Nanobody design against an RNase III domain-containing protein from Methanomicrobiales

Target sequence: MRRWLDQLAAVADAIRVVRANVVPAIEADTGIPFSRPDLVILALFQPSTRNLFAEIGDHFRGTGACALSDADLERLAGLSDAAAALAWIGDAALKIGVLREIWNPDVRDAGLLTERRKRYESNANMARLCDRWHLYEHRIRLENDTAAGERDHLKGTLVESVYAILFLEGGLARVAEAVHLLRPQGIGE

Starting nanobody, numbered sequentially along the chain: EVQLQASGGGFVQPGGSLRLSCAASGSTVEDYAIGWFRQAPGKEREFVSAIINILITLSYYADSVKGRFTISRDNSKNTVYLQMNSLRAEDTATYYCAPLSATSRLGDDDYWGQGTQVTVSS

Predicted structure:
Amino acid sequence: MRRWLDQLAAVADAIRVVRANVVPAIEADTGIPFSRPDLVILALFQPSTRNLFAEIGDHFRGTGACALSDADLERLAGLSDAAAALAWIGDAALKIGVLREIWNPDVRDAGLLTERRKRYESNANMARLCDRWHLYEHRIRLENDTAAGERDHLKGTLVESVYAILFLEGGLARVAEAVHLLRPQGIGE
Amino acid sequence: EVQLQASGGGFVQPGGSLRLSCAASGSTVEDYAIGWFRQAPGKEREFVSAIINILITLSYYADSVKGRFTISRDNSKNTVYLQMNSLRAEDTATYYCAPLSATSRLGDDDYWGQGTQVTVSS
């Protein structure tokens, strides 16, 4: 009964923290403020939040107790799906951005590009940048993590979403400017 | 964190109106989910209304006040308001504003400050 109020308060607090900490951490590295910082917040919504907004919609449908339309509640319930779609865009944009960084006229073998790209996009390397930006611990969720074996994949998805936002705000040029942040750790990488 | 001060209470006849203010200091009020709560004599503290920013502004009301009360926020004054219309005797209570997370502390008397008194009587 009152559980979804507590959950809603927790979501609102998580959003406040993302604005205060996560958005500035990314902006410090890219050097350019987001024009739509709410997209960073969107990217952090996890599937466990879908049930909250669906329950609110079901509970208040037709009662007038909630000032949001049914369409608004449906949009809120779909935020984690929108976040997943954003990551798909980022996956594509990041691949092109990385290939542009590692290609030169002496590359004569697509397998060489594949090997170089894997180092940038490995789960471990993506997780490093995810951690630098504090994306994983600031996911907007209602449940604690239970699947440690999928952690690096989730971290990579969050980083992809950031590059999706860069793409949406400034195209592939903006993505390319930020690829250096993913350069693999170590000598000559 | 944010410091919140409720004010604007008073005496009013049934059917009357009052506007309560929740002035914030130390932080920007827009960044917080803010709730109004009330406690009538001899009763437990209860939720009244909330204003929440989760990518869009959401306002929510307890069933007992919906249609009569309106919550709003003025960012330029760093203040949340509760407009109370069509007041009834059962709305008589001390009113408090607090972060919405205070819903987990309704029974913790040491948590709550002074509040502002609203008395509806003929």
């Amino acid at each position: 009964m009152r559980r979804w109020l507590d959950q809603l308060a927790a979501v609102a607090d998580a959003i406040r923290v993302v604005r205060a900490n996560v958005v500035p951490a990314i902006e410090a590295d890219t050097g350019i403020p987001f024009s739509r910082p709410d997209l960073v917040i969107l990217a952090l919504f996890q599937p466990s939040t879908r049930n909250l907004f669906a329950e609110i919609g079901d509970h208040f449908r037709g009662t007038g107790a909630c000032a949001l339309s049914d369409a608004d509640l449906e949009r809120l319930a779909g935020l984690s799906d929108a976040a997943a779609a954003l990551a798909w865009i980022g996956d594509a944009a990041l691949k092109i951005g990385v290939l542009r960084e590692i290609w030169n006229p002496d590359v004569r073998d697509a397998g060489l590009l594949t090997e170089r790209r894997k180092r940038y996009e490995s789960n471990a390397n993506m997780a490093r940048l995810c951690d630098r930006w504090h994306l994983y611990e600031h996911r907007i969720r209602l449940e604690n993590d239970t699947a440690a074996g999928e952690r690096d994949h989730l971290k990579g998805t969050l980083v992809e979403s950031v590059y999706a936002i860069l793409f949406l705000e400034g195209g592939l040029a903006r993505v390319a400017e930020a690829v250096h942040l993913l350069r693999p750790q170590g000598i000559g990488e | 964190e944010v410091q919140l001060q409720a004010s604007g209470g008073g005496f009013v006849q049934p059917g009357g109106s009052l506007r309560l203010s929740c002035a914030a200091s130390g932080s920007t009020v827009e960044d917080y989910a803010i709730g109004w709560f009330r406690q009538a004599p001899g009763k437990e503290r209860e939720f009244v209304s909330a204003i929440i920013n989760i990518l869009i502004t959401l306002s929510y009301y307890a069933d007992s006040v919906k249609g009569r009360f309106t919550i709003s926020r003025d960012n330029s004054k760093n203040t949340v308001y509760l407009q109370m219309n069509s007041l009834r005797a059962e709305d008589t209570a001390t009113y408090y504003c607090a972060p919405l997370s205070a819903t987990s502390r309704l029974g913790d008397d040491d948590y709550w400050g002074q509040g502002t008194q609203v008395t509806v009587s003929s």

All structures here were computed rather than measured, so every effect on binding is a prediction.

Round 1 made the substitution L55Y, which was predicted to bind better than the start. Leu55 in CDR2 had rested against the target's Asp38, Ile41 and Leu79. Tyr55 kept Asp38 and Leu79 and exchanged Ile41 for Leu42. The larger aromatic side chain may have filled this mostly hydrophobic patch more fully, and it was carried forward.

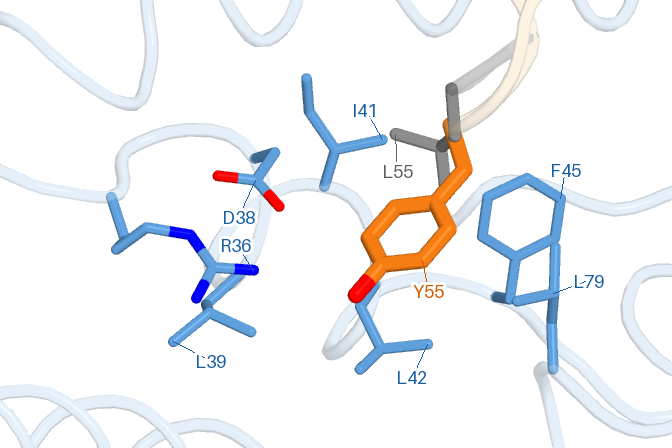
L55Y near the target's Asp38, Ile41, Leu42 and Leu79, with the old side chain gray, the new one orange and target residues blue. Each close-up shows one of several predicted models, with close polar atoms joined by dashes; the discussion ignores those that don't recur across predictions.

Round 2 tried D31I+Y55F+L100V+L106Q and was predicted to bind far worse than the best design so far. The changes removed a CDR1 charge near the target's Arg16 and Arg19, took the hydroxyl off Tyr55, shortened the CDR3 leucine lying on the target's Leu8 and Ala9, and made a peripheral leucine polar. No reliable bound structure emerged, and the loss could not be assigned to any one substitution.

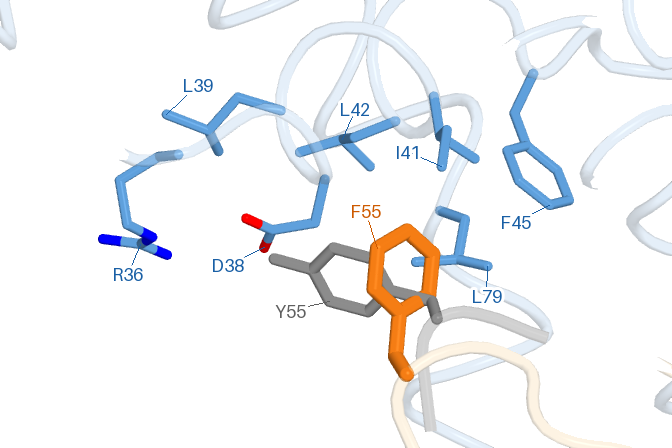
Y55F beside the target's Asp38, Ile41, Leu42 and Leu79.

In round 3, T103V left predicted binding about the same. Thr103 in CDR3 had made hydrogen bonds to the target's Asp6 and, through backbone, to Arg2, while also touching Leu5. Valine, similar in shape but lacking the hydroxyl, simply lay against Asp6. Those hydrogen bonds apparently contributed little on balance. Thr103 was kept.

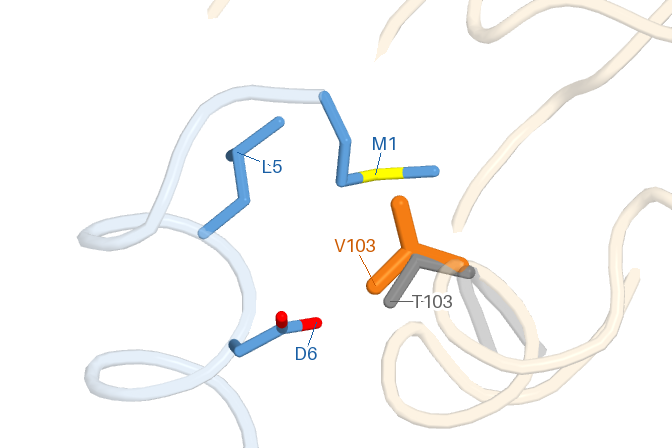
T103V next to the target's Met1, Leu5 and Asp6.

Round 4 combined E30R+A33G+I52M+D110G, and the predicted effect was positive. In CDR2, Met52 kept the contact Ile52 had with the target's Leu8 and also reached Ala12. Tyr55 added the target's Ile41 and Phe45, while the binder's Ile54 moved toward Leu8 and away from Ile15, Phe45 and Phe53. Neither new glycine made a lasting contact, and Arg30 in CDR1 sat near the target's Arg19, a pairing of like charges that would not ordinarily help. Closer hydrophobic packing was a plausible explanation, but no substitution was isolated. All four were carried forward.

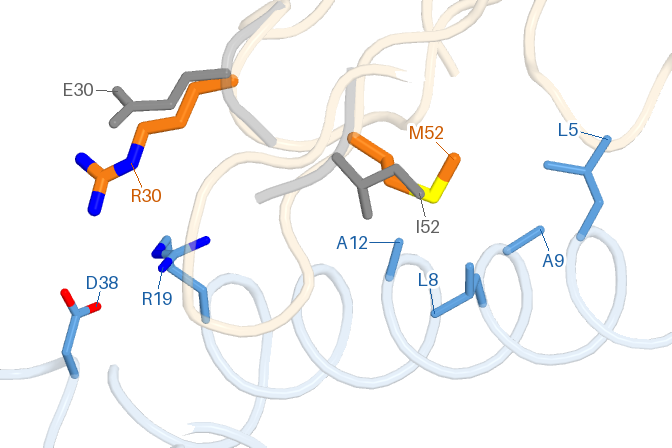
I52M and E30R with the target's Leu8, Ala12 and Arg19.

R30K+Y55T, in round 5, was expected to reduce affinity greatly. Lys30 kept the positive charge and only grazed the target's Arg19. Where Tyr55 had spanned the target's Asp38, Ile41, Leu42, Phe45 and Leu79, the small, polar threonine reached only Leu79. That lost coverage was the likelier cause, although the two substitutions were not separated.

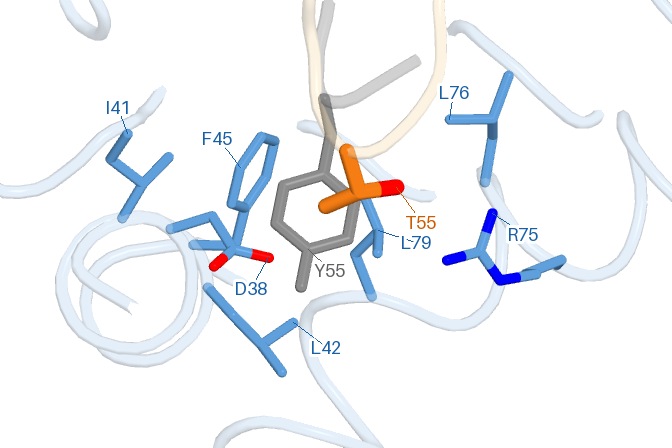
Y55T among the target's Asp38, Ile41, Leu42, Phe45 and Leu79.

Round 6 restored two starting residues with R30E+Y55L and was predicted to bind far worse. Glu30 formed no stable contact, despite carrying the opposite charge to the target's Arg19. Leu55 retained most of the tyrosine's partners but missed the target's Phe45, and the binder's Ile54 slid from Leu8 back toward Ile15 and Phe53. Together with round 1, this suggested that leucine filled the patch less well, though the loss of Arg30 may also have mattered.

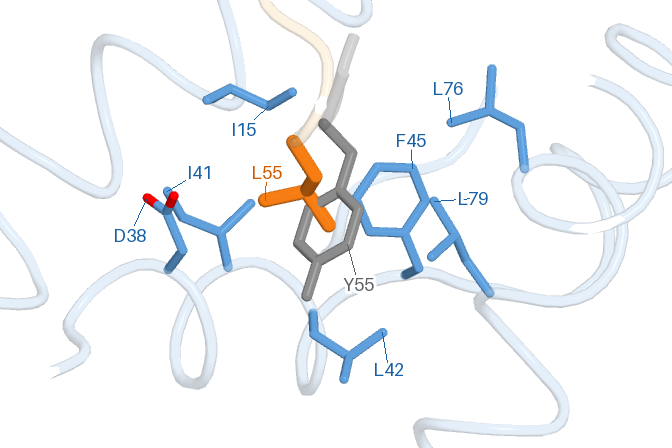
Y55L with the target's Asp38, Ile41, Leu42, Phe45 and Leu79.

Round 7 introduced Y32Q+T103I, which was expected to enhance affinity. Tyr32 in CDR1 had lain against the target's Arg16, whereas Gln32 only brushed it. Thr103 had by now only a marginal contact with the target's Asp6, and the larger, nonpolar Ile103 settled against Arg2. The binder's Ile54 regained the target's Phe53, while a hydrogen bond from framework Lys66 to the backbone of the target's Thr63 disappeared. This round alone could not apportion the gain, and both substitutions were carried forward.

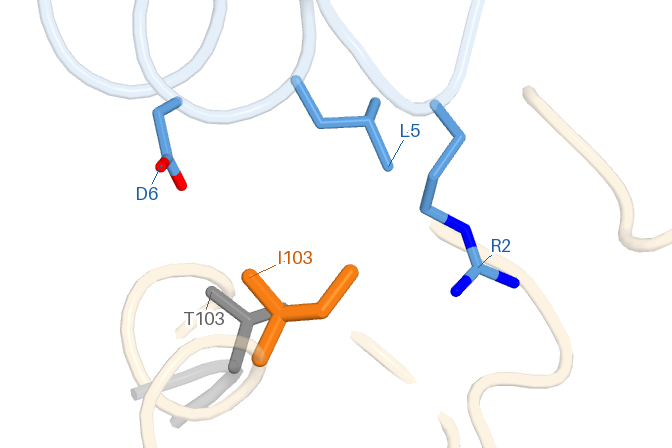
T103I beside the target's Arg2, Leu5 and Asp6.

Round 8 made the single reversion Q32Y, and the predicted effect was strongly negative. Tyr32 again lay against the target's Arg16, with no other contact changing. This isolated glutamine as the preferred residue in this design, even though it touched the target less. The contacts did not explain why; a flexible polar side chain may simply have suited the loop or the charged surface better than a bulky ring.

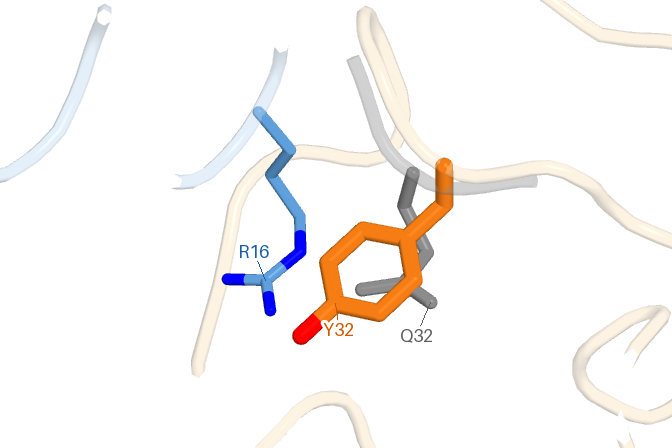
Q32Y next to the target's Arg16.

With Q32Y+G33A, round 9 was predicted to bind far worse than the best design so far. Tyr32 returned to the target's Arg16, Ala33 lightly touched the target's Ala12, and the binder's Ile54 also gained Ala12. These additions did not rescue the design. Since Q32Y was already costly alone, little could be concluded about alanine versus glycine at position 33.

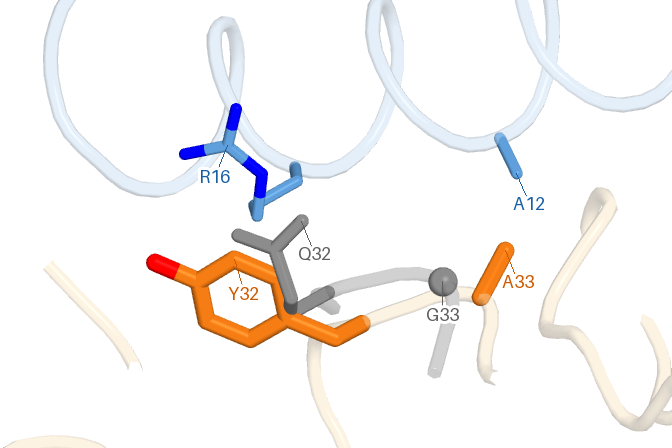
Q32Y and G33A with the target's Ala12 and Arg16.

Round 10 shortened two CDR2 side chains with Y55G+I56V, and a large drop in affinity was expected. Gly55 gave up the tyrosine's whole patch and only skimmed the target's Ile15 and Leu76. Val56 kept the target's Asp72 and Leu76 but lost Leu68. New hydrogen bonds from the binder's Ser59 and Lys66 to target backbone at Ala67 and Thr63 apparently could not make up for the missing hydrophobic bulk.

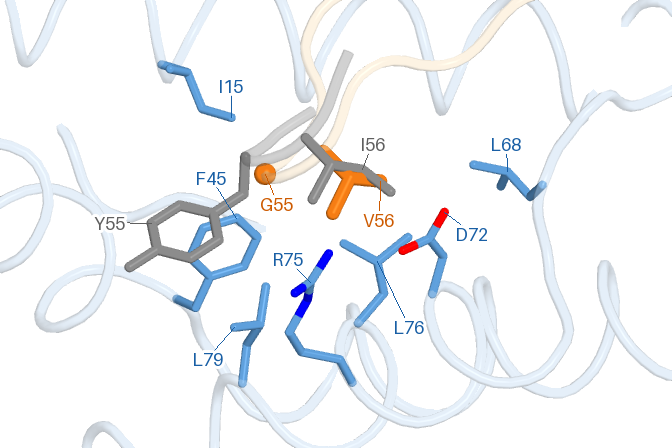
Y55G and I56V near the target's Phe45, Leu68, Asp72, Leu76 and Leu79.

For N53V+S59G in round 11, the predicted effect was strongly negative. Both CDR2 residues had made only faint contacts, Asn53 with the target's Ala12, Ile15 and Arg19, and Ser59 with its Ala67. The variant nevertheless could not be placed reliably on the target. Such light contacts did not account for the result, and one or both residues may instead have supported the loop's shape.

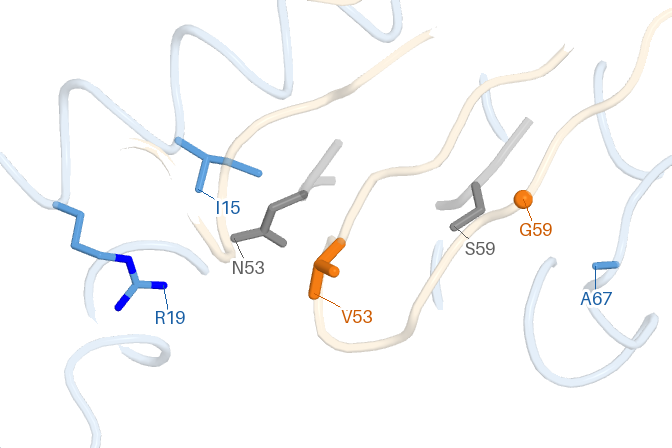
N53V and S59G with the target's Ile15, Arg19 and Ala67.

Round 12 tested R30E+M52I+I54V+Y55L, which was predicted to bind far worse. Besides reversing the charge at position 30, it altered three CDR2 anchors: Met52 on the target's Leu8 and Ala12, Ile54 on Leu8, Val11, Phe53 and Leu68, and Tyr55 on the patch around Phe45. The bound position became uncertain. R30E+Y55L had already fared badly in round 6, so the roles of M52I and I54V remained unresolved.

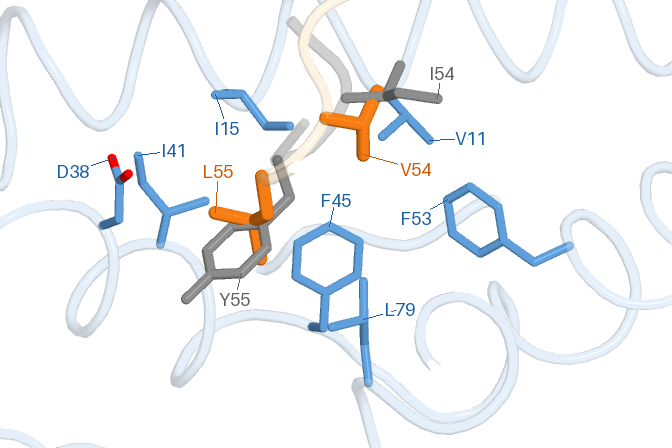
Y55L and I54V among the target's Val11, Ile41, Phe45, Phe53 and Leu79.

In round 13, Q32Y+Y55F was expected to reduce affinity sharply. Phe55 preserved all of the tyrosine's target partners, and Tyr32 lay on the target's Arg16 once more. The binder's Ile54 traded the target's Leu8 for Ile15, and Ile103 added contact with Asp6 and a backbone hydrogen bond to Arg2. Because Q32Y alone could account for a large loss, this did not establish that the Tyr55 hydroxyl was needed.

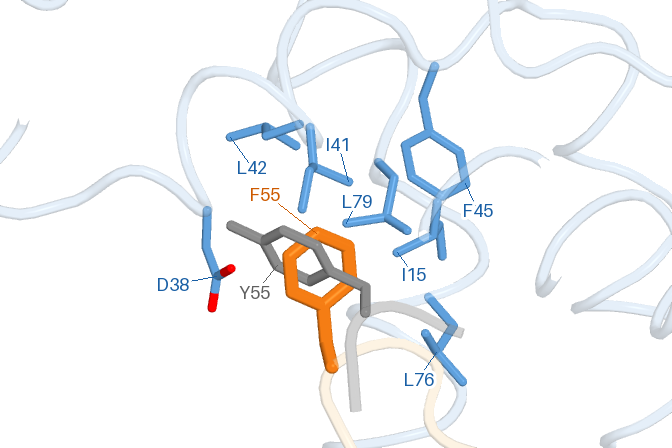
Y55F beside the target's Asp38, Ile41, Leu42, Phe45 and Leu79.

Round 14 changed one CDR3 residue, L100D, and the predicted effect was negative. Both leucine and aspartate touched the target's Ala9, so the difference probably lay in chemistry. A carboxylate pressed against a methyl group gives up some contact with water and gains no polar partner, whereas leucine buries nonpolar surface there.

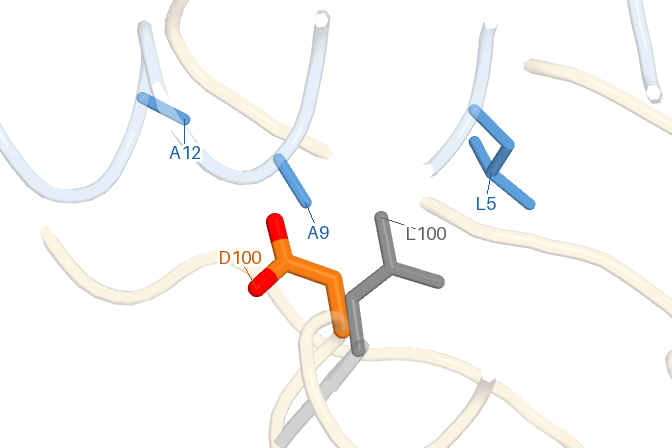
L100D near the target's Leu5, Ala9 and Ala12.

Y55V+I103E followed in round 15 and was predicted to bind far worse. Valine offered much less reach across the target's Ile41, Leu42, Phe45 and Leu79. Glutamate might in principle have paired with the target's Arg2, where Ile103 had rested, but the modelled complex was too uncertain to show this. The loss fitted the other rounds that shrank residue 55, without clearing I103E.

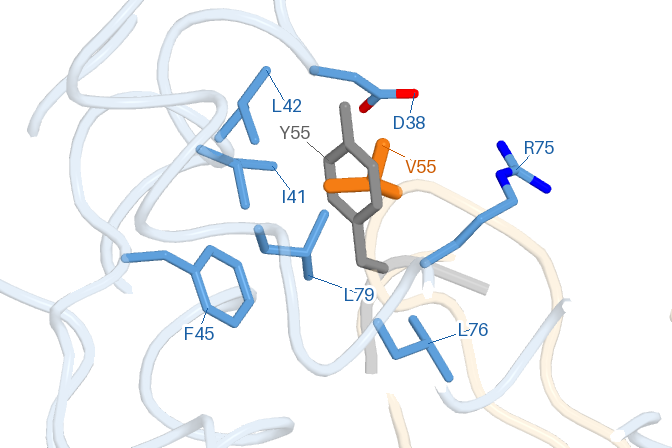
Y55V with the target's Asp38, Ile41, Leu42, Phe45 and Leu79.

Round 16 paired N53M+Y55P, with a strongly negative predicted effect. Methionine replaced a small polar residue near the target's Arg19, while proline removed the aromatic ring at position 55 and would have constrained the CDR2 backbone. No dependable binding arrangement was found, and either substitution could have disturbed the loop.

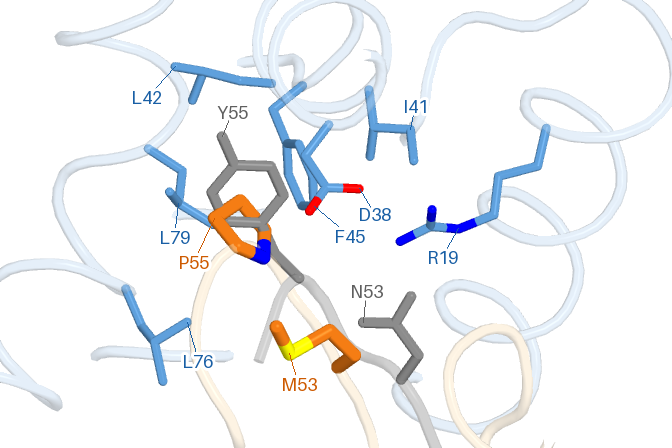
Y55P and N53M near the target's Arg19, Asp38, Phe45 and Leu79.

Round 17 made R30Y+D31L+N53E+L100Y, which was expected to reduce affinity greatly. Arg30 had touched the target's Arg19, and Asp31 had lain against Arg16 while forming a salt bridge with Arg19. Neither replacement held a contact. Glu53 formed its own salt bridge with the target's Arg19, but the nanobody shifted: Tyr100 sat at the target's Ala67 instead of Ala9, Met52 and Ile54 left Leu8, and Ile54 also lost Val11. The new ion pair apparently did not offset this rearrangement, whose cause was not isolated.

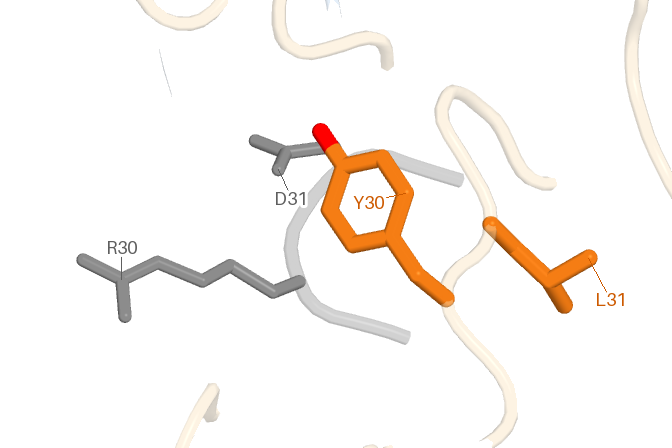
R30Y and D31L, with the old binder laid onto the new pose and no target residue close enough to be drawn.

The best design overall came from round 7 and carried E30R+Y32Q+A33G+I52M+L55Y+T103I+D110G. It was predicted to bind far better than the start, with a confidently modelled interface.

Final sequence: EVQLQASGGGFVQPGGSLRLSCAASGSTVRDQGIGWFRQAPGKEREFVSAIMNIYITLSYYADSVKGRFTISRDNSKNTVYLQMNSLRAEDTATYYCAPLSAISRLGDDGYWGQGTQVTVSS

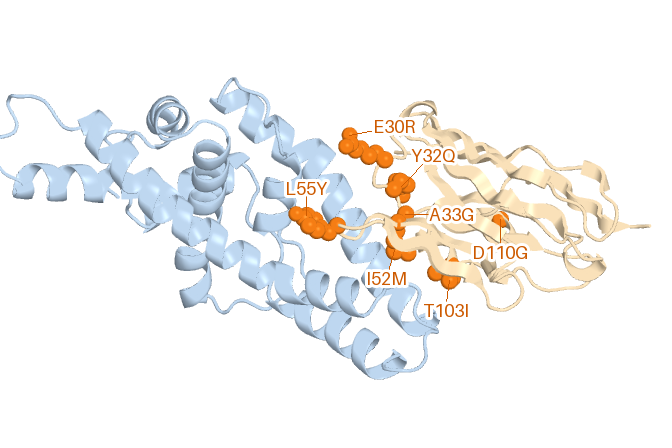
The whole final complex, with the target pale blue, the binder pale orange and side chains that differ from the start as orange spheres.

The predictions favored a binder centered on a bulky, hydrophobic CDR2. Position 55 did best with tyrosine, spanning the target's Asp38, Ile41, Leu42, Phe45 and Leu79; phenylalanine was never tested alone. Around it, Met52 covered the target's Leu8 and Ala12, Ile54 reached Leu8, Val11, Phe53 and Leu68, and Ile56 and Leu58 shared Leu68. Framework Phe47 and Tyr60 lay on the target's Leu5, and CDR3 contributed nonpolar Leu100 at Ala9 and Ile103 at Arg2. Toward the target's Arg16 and Arg19, the favored CDR1 was polar, with glutamine at 32 and a salt bridge from Asp31. Arg30 stayed despite its like charge, and its own contribution remained unknown.

The predictions most directly disfavored tyrosine at 32 and aspartate at 100. They also argued against smaller side chains at 55, and for caution in replacing Asp31 or Asn53, although those two were only changed in combination. Overall, they favored preserving the hydrophobic core over adding hydrogen bonds or salt bridges at its expense.